Researcher: A phenylalanine stands out at this site, on a strand beside a helix. The target is an archease domain-containing protein from a Candidatus Acetothermia bacterium, and the binder is a nanobody, numbered sequentially along its chain.

Target: MEEIIIQRDEQNRILGLTGRGMEEGSLATTSTLHFLQATISSMTDYLHVTPDFSVGKELHLVVDRSDSHLNREIDAIMETLVIGLKMLAKEYPGDFVVHEATVSIRV

Starting nanobody: QVQLVESGGGVVQTGDSLMLSCTVSGHTLSRYTVGWFRQTPRKQREFVAAISSSGDDTIYGNSVKGRFTVSRDNAKNMVYLRMNSLKPEDTAVYFCAVSLFQVYYATRPSFLQYWGQGTQVTVSS

Structure prediction before any mutation:
Amino acid sequence: MEEIIIQRDEQNRILGLTGRGMEEGSLATTSTLHFLQATISSMTDYLHVTPDFSVGKELHLVVDRSDSHLNREIDAIMETLVIGLKMLAKEYPGDFVVHEATVSIRV
Amino acid sequence: QVQLVESGGGVVQTGDSLMLSCTVSGHTLSRYTVGWFRQTPRKQREFVAAISSSGDDTIYGNSVKGRFTVSRDNAKNMVYLRMNSLKPEDTAVYFCAVSLFQVYYATRPSFLQYWGQGTQVTVSS
Repeated sequence: MEEIIIQRDEQNRILGLTGRGMEEGSLATTSTLHFLQATISSMTDYLHVTPDFSVGKELHLVVDRSDSHLNREIDAIMETLVIGLKMLAKEYPGDFVVHEATVSIRV
Repeated sequence: QVQLVESGGGVVQTGDSLMLSCTVSGHTLSRYTVGWFRQTPRKQREFVAAISSSGDDTIYGNSVKGRFTVSRDNAKNMVYLRMNSLKPEDTAVYFCAVSLFQVYYATRPSFLQYWGQGTQVTVSS
């Protein structure tokens, strides 16, 4: 069972994601990795920001929002990724699930 | 932009050894998984070897296992492919490429984000 957890702030902006249960040879894993590669490359090559990430048997990605002028572009890229992952979950309902969690930072 | 440069290709005889080098201009290789691939004009790109960003993990293609060794020197910003016991079947253009993913995923060309231009290796009978 592959599981992706999308992490959002209280304003619904995507902060990042975590994933586990990735398996070599799985079509769901292969598709997830291609979406992630395109997403990360869009940020590094087009926006010139570098997310903090690791991609192995577990996935971790933390979006770099340090330049607030790029938030709209980052949101468009990340929301496209989330839509793609949810489409994969519909294709592989026994093998792949996407959940969302809100991360609260109390001041 | 990330620009990879291979070097060390050439014409050698069957049984010879050769060492290829890969570096990147304007960036450090130390955060990347590095893979080596090879291609002949009529075949798809074949996975040769990959090494993790730390250098602790390596993977080899079945056709080169035991003959080729991938290594890296992060202080020199270099990755190497030592090719021993070369055969005519090893004749190809050799490419280095980098992935942001762990080494486990570096065997598929589609998971490599940046590629070098390649260096020709020709092994005569």

What kind of evidence do we have?

Modeller: Every structure and outcome here is computed, with no measured affinity behind it. The starting nanobody meets the target through its CDR3 loop, where all the replacements lie. Each step is compared with the template, the best design so far.

Researcher: Would the L100W variant be preferred over the starting design?

Modeller: Yes, it is predicted to bind better and becomes the template. L100 rests against that phenylalanine, the target's F53. Tryptophan keeps the contact and also reaches Q37, I40 and S41 on the helix. Its broad ring system probably fills the space between helix and strand, outweighing the hydrogen bond lost between binder R108 and target T30.

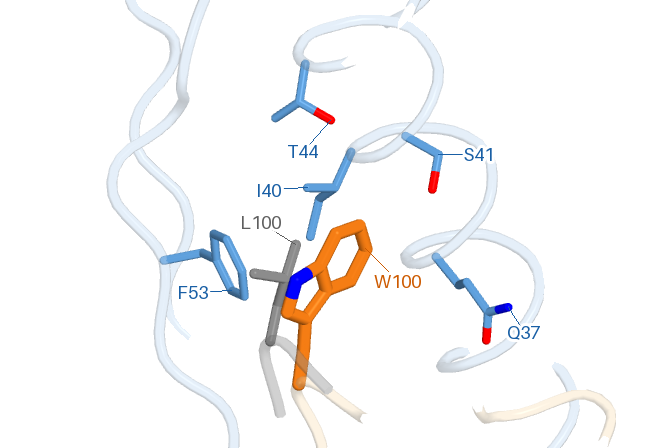
L100W beside target Q37, I40, S41 and F53, with the old side chain gray, the new one orange and target residues blue. These views use one predicted model apiece and draw its polar contacts as dashes; some don't hold up in repeat predictions, and the text doesn't count them.

Researcher: Does S110Y improve binding?

Modeller: No, it is roughly neutral in the prediction, so S110 stays. Serine hydrogen-bonds to the target's H34, whereas tyrosine packs against it, and both keep a backbone hydrogen bond to Q37. The trade appears even, despite some added contacts elsewhere in the loop.

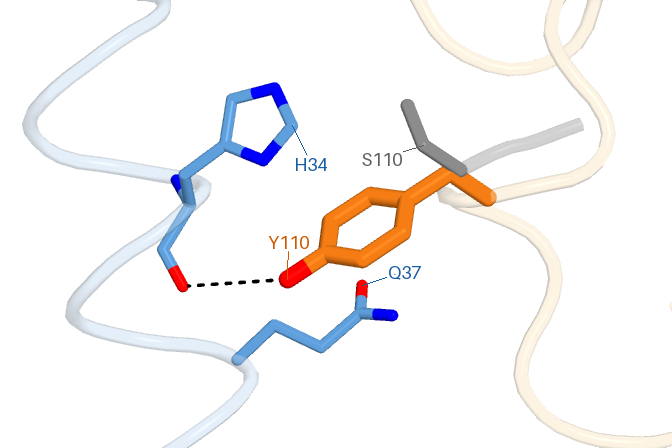
S110Y beside target H34 and Q37.

Researcher: Does W100S weaken or strengthen the grip?

Modeller: It greatly weakens the predicted grip, and we keep W100. No reliable bound arrangement emerges, so there are no new contacts to read. A small polar serine presumably cannot cover the target's I40 and F53 as tryptophan does.

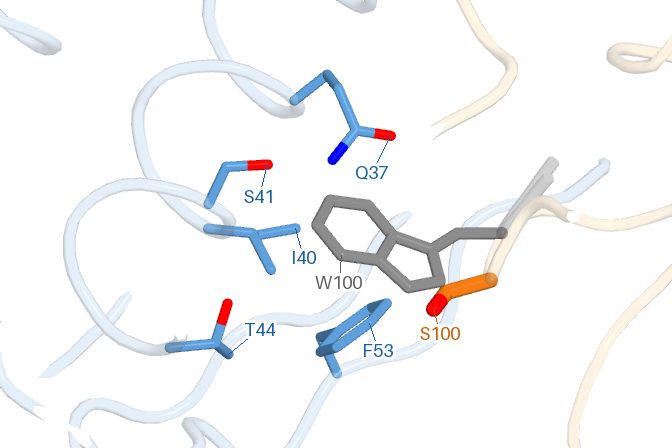
W100S with target Q37, I40, S41 and F53.

Researcher: Would I regret ordering Y114R?

Modeller: Not really; expected binding is about the same, and Y114 remains. The tyrosine only grazes the target's T44 and D45, while arginine forms a salt bridge with D45. At the edge of the interface, competition from water may leave such a charge pair worth little.

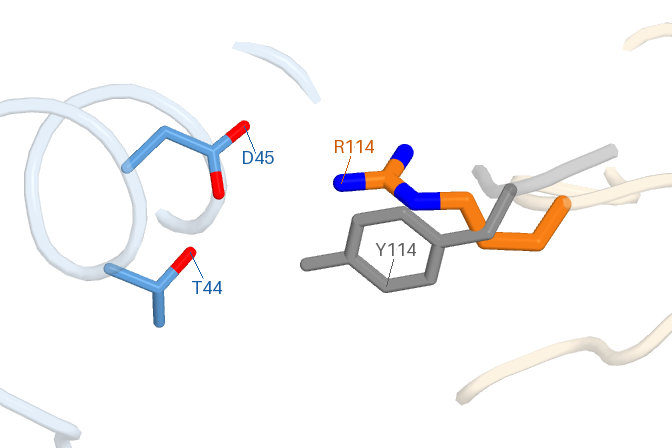
Y114R near target T44 and D45.

Researcher: Is Y105V likely to hurt the interaction?

Modeller: Yes, the prediction is far worse, and the template stands. Y105 lies against the target's E24 and L33, and with valine the complex cannot be placed with confidence. A short, branched side chain probably fails to span the gap from that loop to the helix.

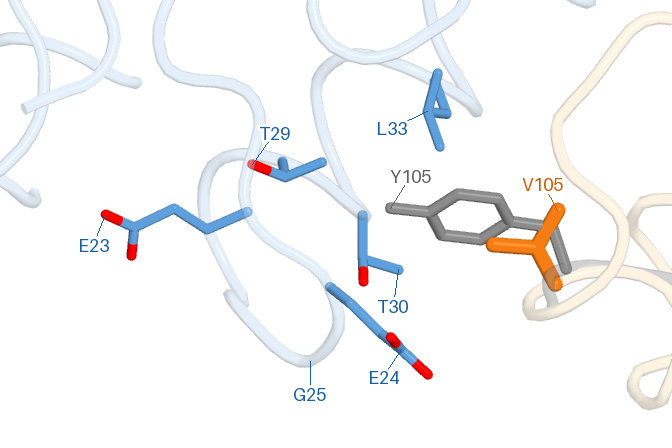
Y105V with target E24, T29, T30 and L33.

Researcher: Would Y104L be preferred over the template?

Modeller: Yes, it binds better in the model and is carried forward. Tyrosine leans on the target's E24 and G25, while leucine settles against G56. The binder's Q102 and Y105 also gain contact with target V55, and Y105 with T29. The smaller hydrophobic residue may let its neighbours seat more closely.

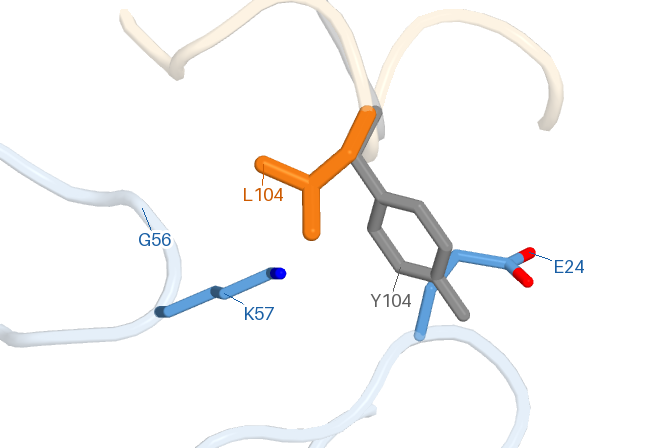
Y104L near target E24, G56 and K57, with the old binder laid onto the new pose.

Researcher: Does Y105Q improve binding?

Modeller: No, it makes predicted binding worse, so Y105 stays. The tyrosine now touches the target's E24, T29, L33, V55 and G56, and hydrogen-bonds to the G56 backbone. Of these, glutamine keeps only L33, and binder Q102 loses its backbone pairing with V55. New hydrogen bonds elsewhere apparently cannot make up for the ring and its hydroxyl.

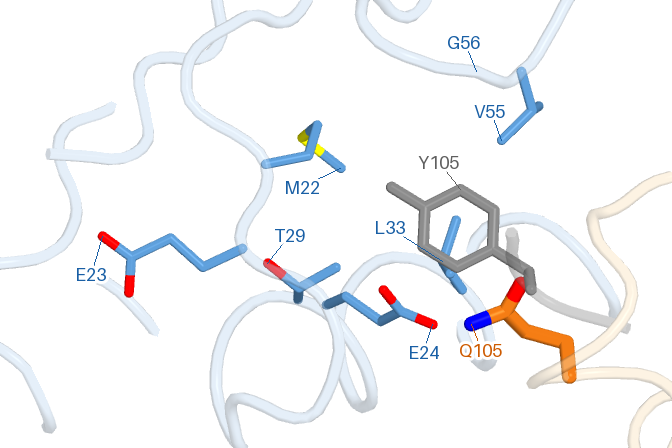
Y105Q among target E24, T29, L33, V55 and G56.

Researcher: Do T107R and F111L together weaken or strengthen the grip?

Modeller: They strengthen the computed grip, and both enter the template. Position 107 only brushes the target's E24, as threonine or as arginine. Leucine at 111 keeps the phenylalanine's contacts with L33 and H34 but gives up T30, which binder R108 now touches. The loop may fit the helix better this way, but neither replacement can be credited alone.

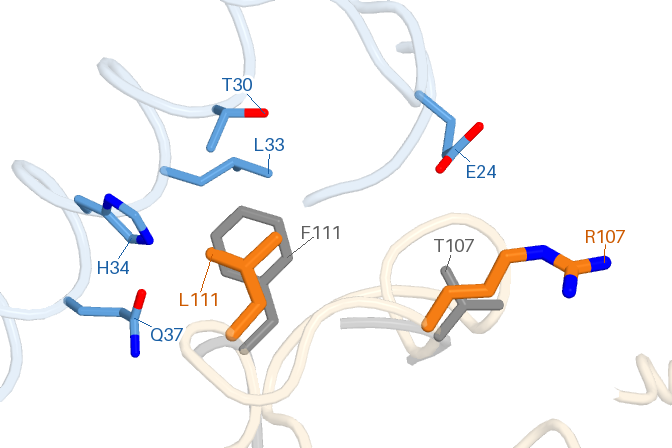
T107R and F111L with target E24, T30, L33 and H34.

Researcher: Is Q102A something I'd regret ordering?

Modeller: Not really; modelled binding hardly changes, and we retain Q102. Alanine loses the glutamine's packing against target V55 and G56 but preserves the backbone-to-backbone hydrogen bond with V55. That suggests the main chain matters more here than the side chain.

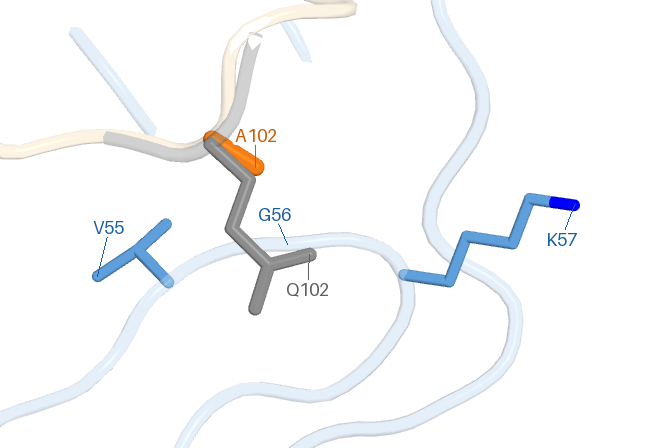
Q102A beside target V55, G56 and K57.

Researcher: Is L111V likely to hurt?

Modeller: Yes, it is expected to hurt a great deal, so L111 stays. Leucine reaches the target's L33 and H34, valine only L33. Phenylalanine also reached both, so valine may be too short, though that small contact change hardly explains so large a drop.

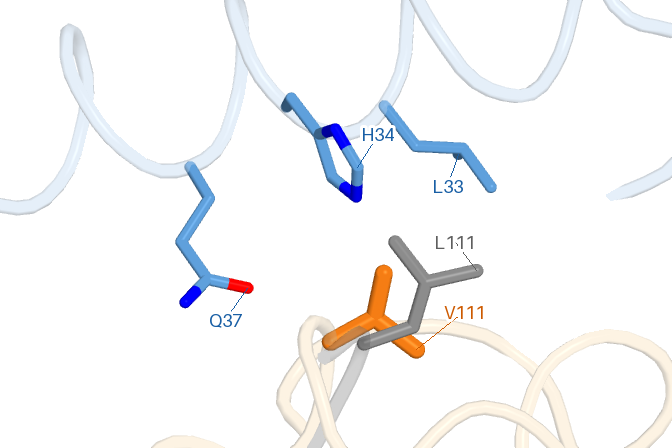
L111V facing target L33, H34 and Q37.

Researcher: Would L104R be preferred over the template?

Modeller: No, the template is predicted to bind better and is kept. L104 now lies against the target's G56 and K57. Arginine loses G56 and brings its positive charge close to that of K57. Repulsion is a plausible cause, and a new salt bridge from binder R107 to target E24 does not rescue the design.

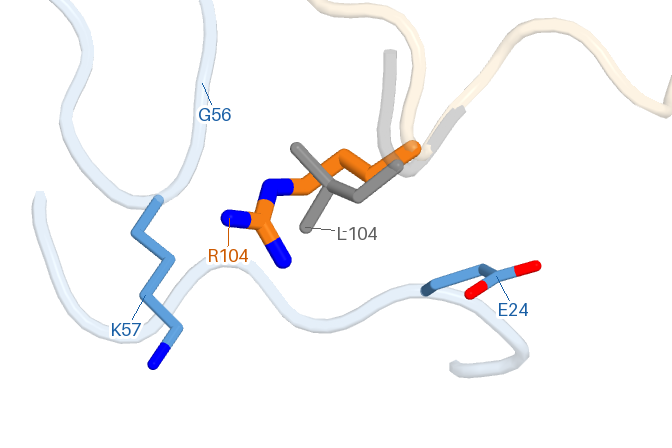
L104R near target E24, G56 and K57.

Researcher: Does Y105R improve binding?

Modeller: No, predicted binding is far worse, and Y105 remains. No trustworthy complex emerges. Arginine might seem to suit the target's acidic E24, but the tyrosine also covers hydrophobic L33 and V55, where a flexible, charged side chain is probably a poor substitute.

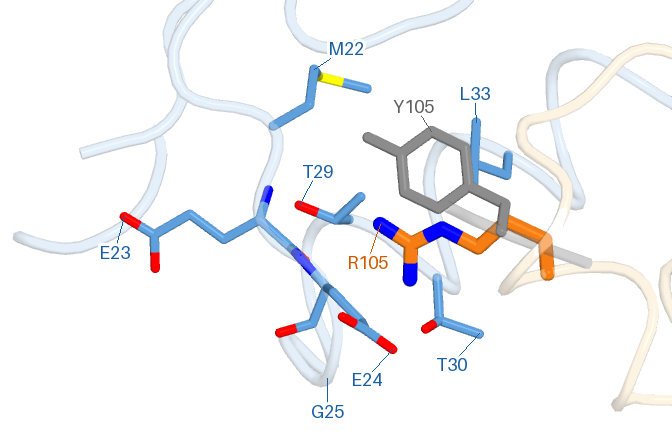
Y105R with target E24, T29, T30 and L33.

Researcher: Do L104F and Y105W together weaken or strengthen the grip?

Modeller: They weaken it sharply in the model, and neither is adopted. Phenylalanine at 104 keeps the target's K57 but exchanges G56 for E24. Tryptophan at 105 keeps the hydrogen bond to the G56 backbone and adds M22 and E23, but loses V55. The larger rings may pull the loop away from the strand, although the contacts alone do not account for the loss, and we cannot tell which replacement is responsible.

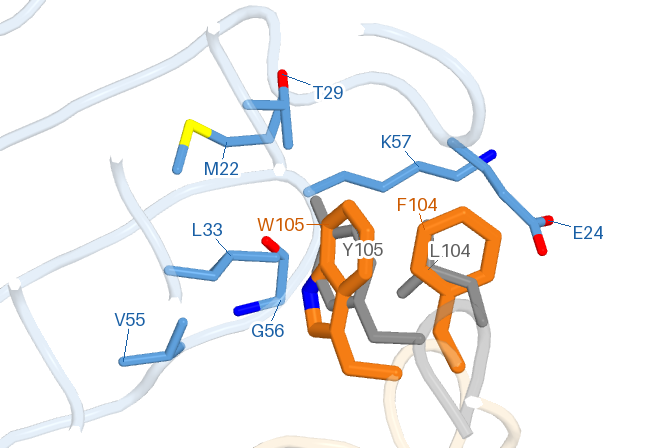
L104F and Y105W among target M22, E24, L33, V55, G56 and K57.

Researcher: Would I regret ordering F101H?

Modeller: Probably; computed binding falls steeply, so we keep F101. It nestles among the target's L33, Q37 and V55, and histidine yields no dependable pose. A smaller, polar ring is likely a poor match for this largely hydrophobic spot between helix and strand.

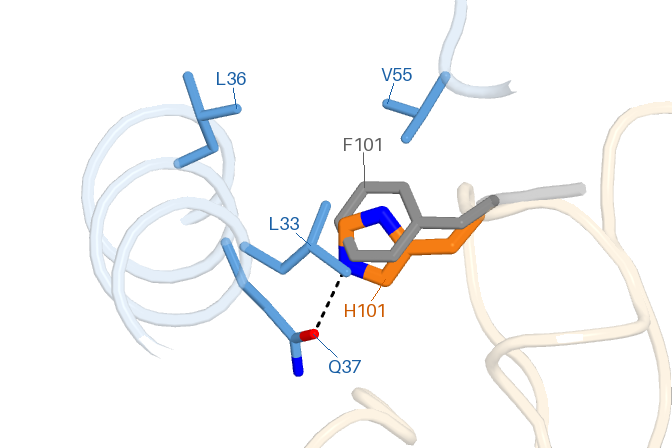
F101H with target L33, L36, Q37 and V55.

Researcher: Is L104G likely to hurt the interaction?

Modeller: Yes, severely by prediction, and L104 stays. Glycine gives up the target's G56 and K57 and merely skims E24, while binder Q102 and Y105 stop packing on V55. Removing the side chain probably costs surface and loosens the loop. So the earlier gain from leucine seems to involve more than shedding bulk.

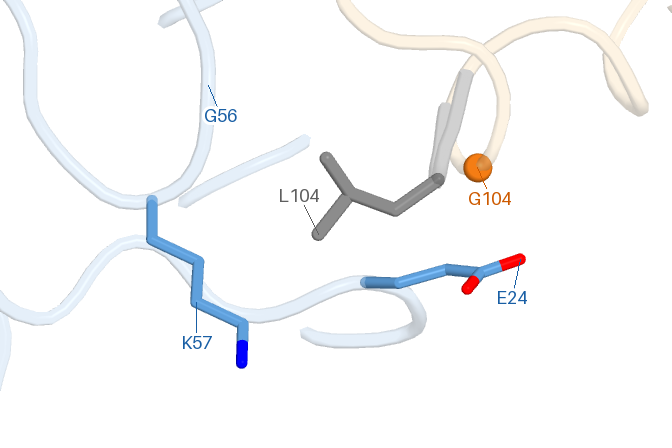
L104G near target E24, G56 and K57.

Researcher: Would Q113L be preferred over the template?

Modeller: No, the template has the better predicted binding, so Q113 is retained. Both side chains touch the target's Q37, but with leucine, binder W100 loses its own contact there. A polar neighbour may suit Q37 better, perhaps helping hold it against the tryptophan.

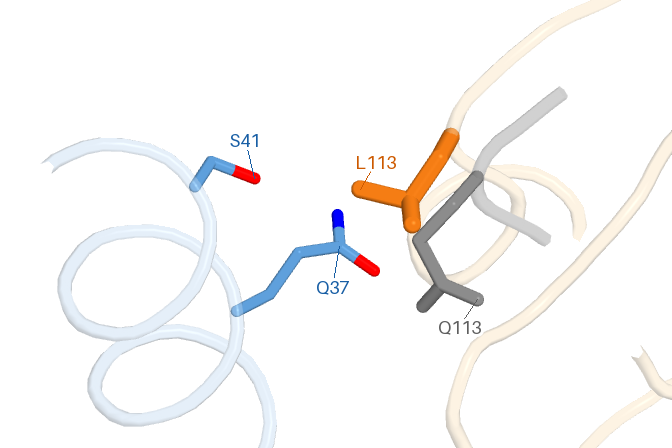
Q113L beside target Q37 and S41.

Researcher: Does R108N improve binding?

Modeller: Yes, predicted binding improves, and this becomes the template. Arginine rests on the target's T30, whereas asparagine scarcely reaches it, so the contacts do not explain the gain. A shorter, neutral residue might favor the loop's bound shape, but that is conjecture.

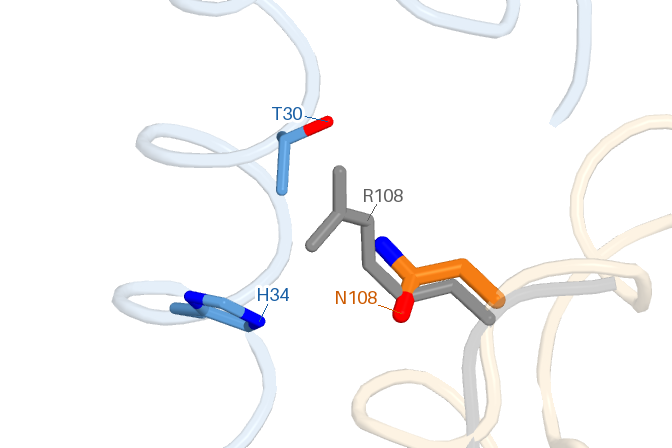
R108N near target T30 and H34.

Researcher: Which design is best overall?

Modeller: That one, carrying L100W, Y104L, T107R, R108N and F111L. It is predicted to bind far better than the starting nanobody, and its interface is modelled with confidence.

Final nanobody: QVQLVESGGGVVQTGDSLMLSCTVSGHTLSRYTVGWFRQTPRKQREFVAAISSSGDDTIYGNSVKGRFTVSRDNAKNMVYLRMNSLKPEDTAVYFCAVSWFQVLYARNPSLLQYWGQGTQVTVSS

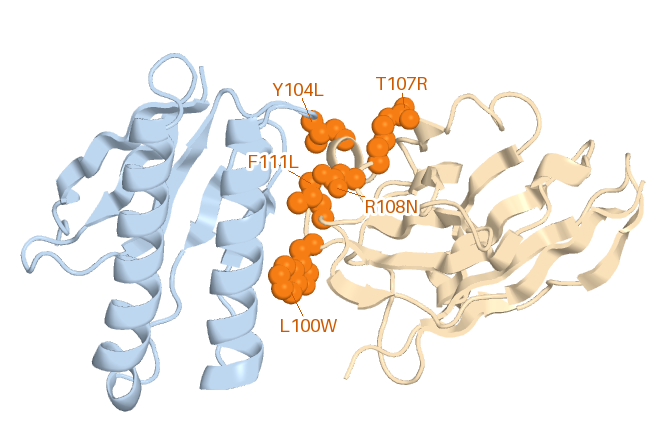
The whole final complex, with the target pale blue, the binder pale orange and the side chains that differ from the start as orange spheres.

Researcher: What does this target want from a binder?

Modeller: The predictions favor a CDR3 loop that lays hydrophobic side chains between the target's helix and strand. Aromatic residues appear to carry the interface: binder W100 against target I40 and F53, F101 against L33 and V55, and Y105 spanning E24 to L33 while hydrogen-bonding to the G56 backbone. Leucine is favored at 104, against target G56 and K57, and suits 111, against L33.

Around that core, the predictions favor keeping the backbone bond from binder position 102 to target V55, with glutamine at 113 and asparagine at 108. Positions 102, 110 and 114 tolerate the replacements tried. They argue against smaller or more polar substitutes for the core aromatics, valine at 111, glycine or a positive charge at 104, and enlarging 104 and 105 together. Extra contacts or a salt bridge at the rim do not by themselves improve predicted binding.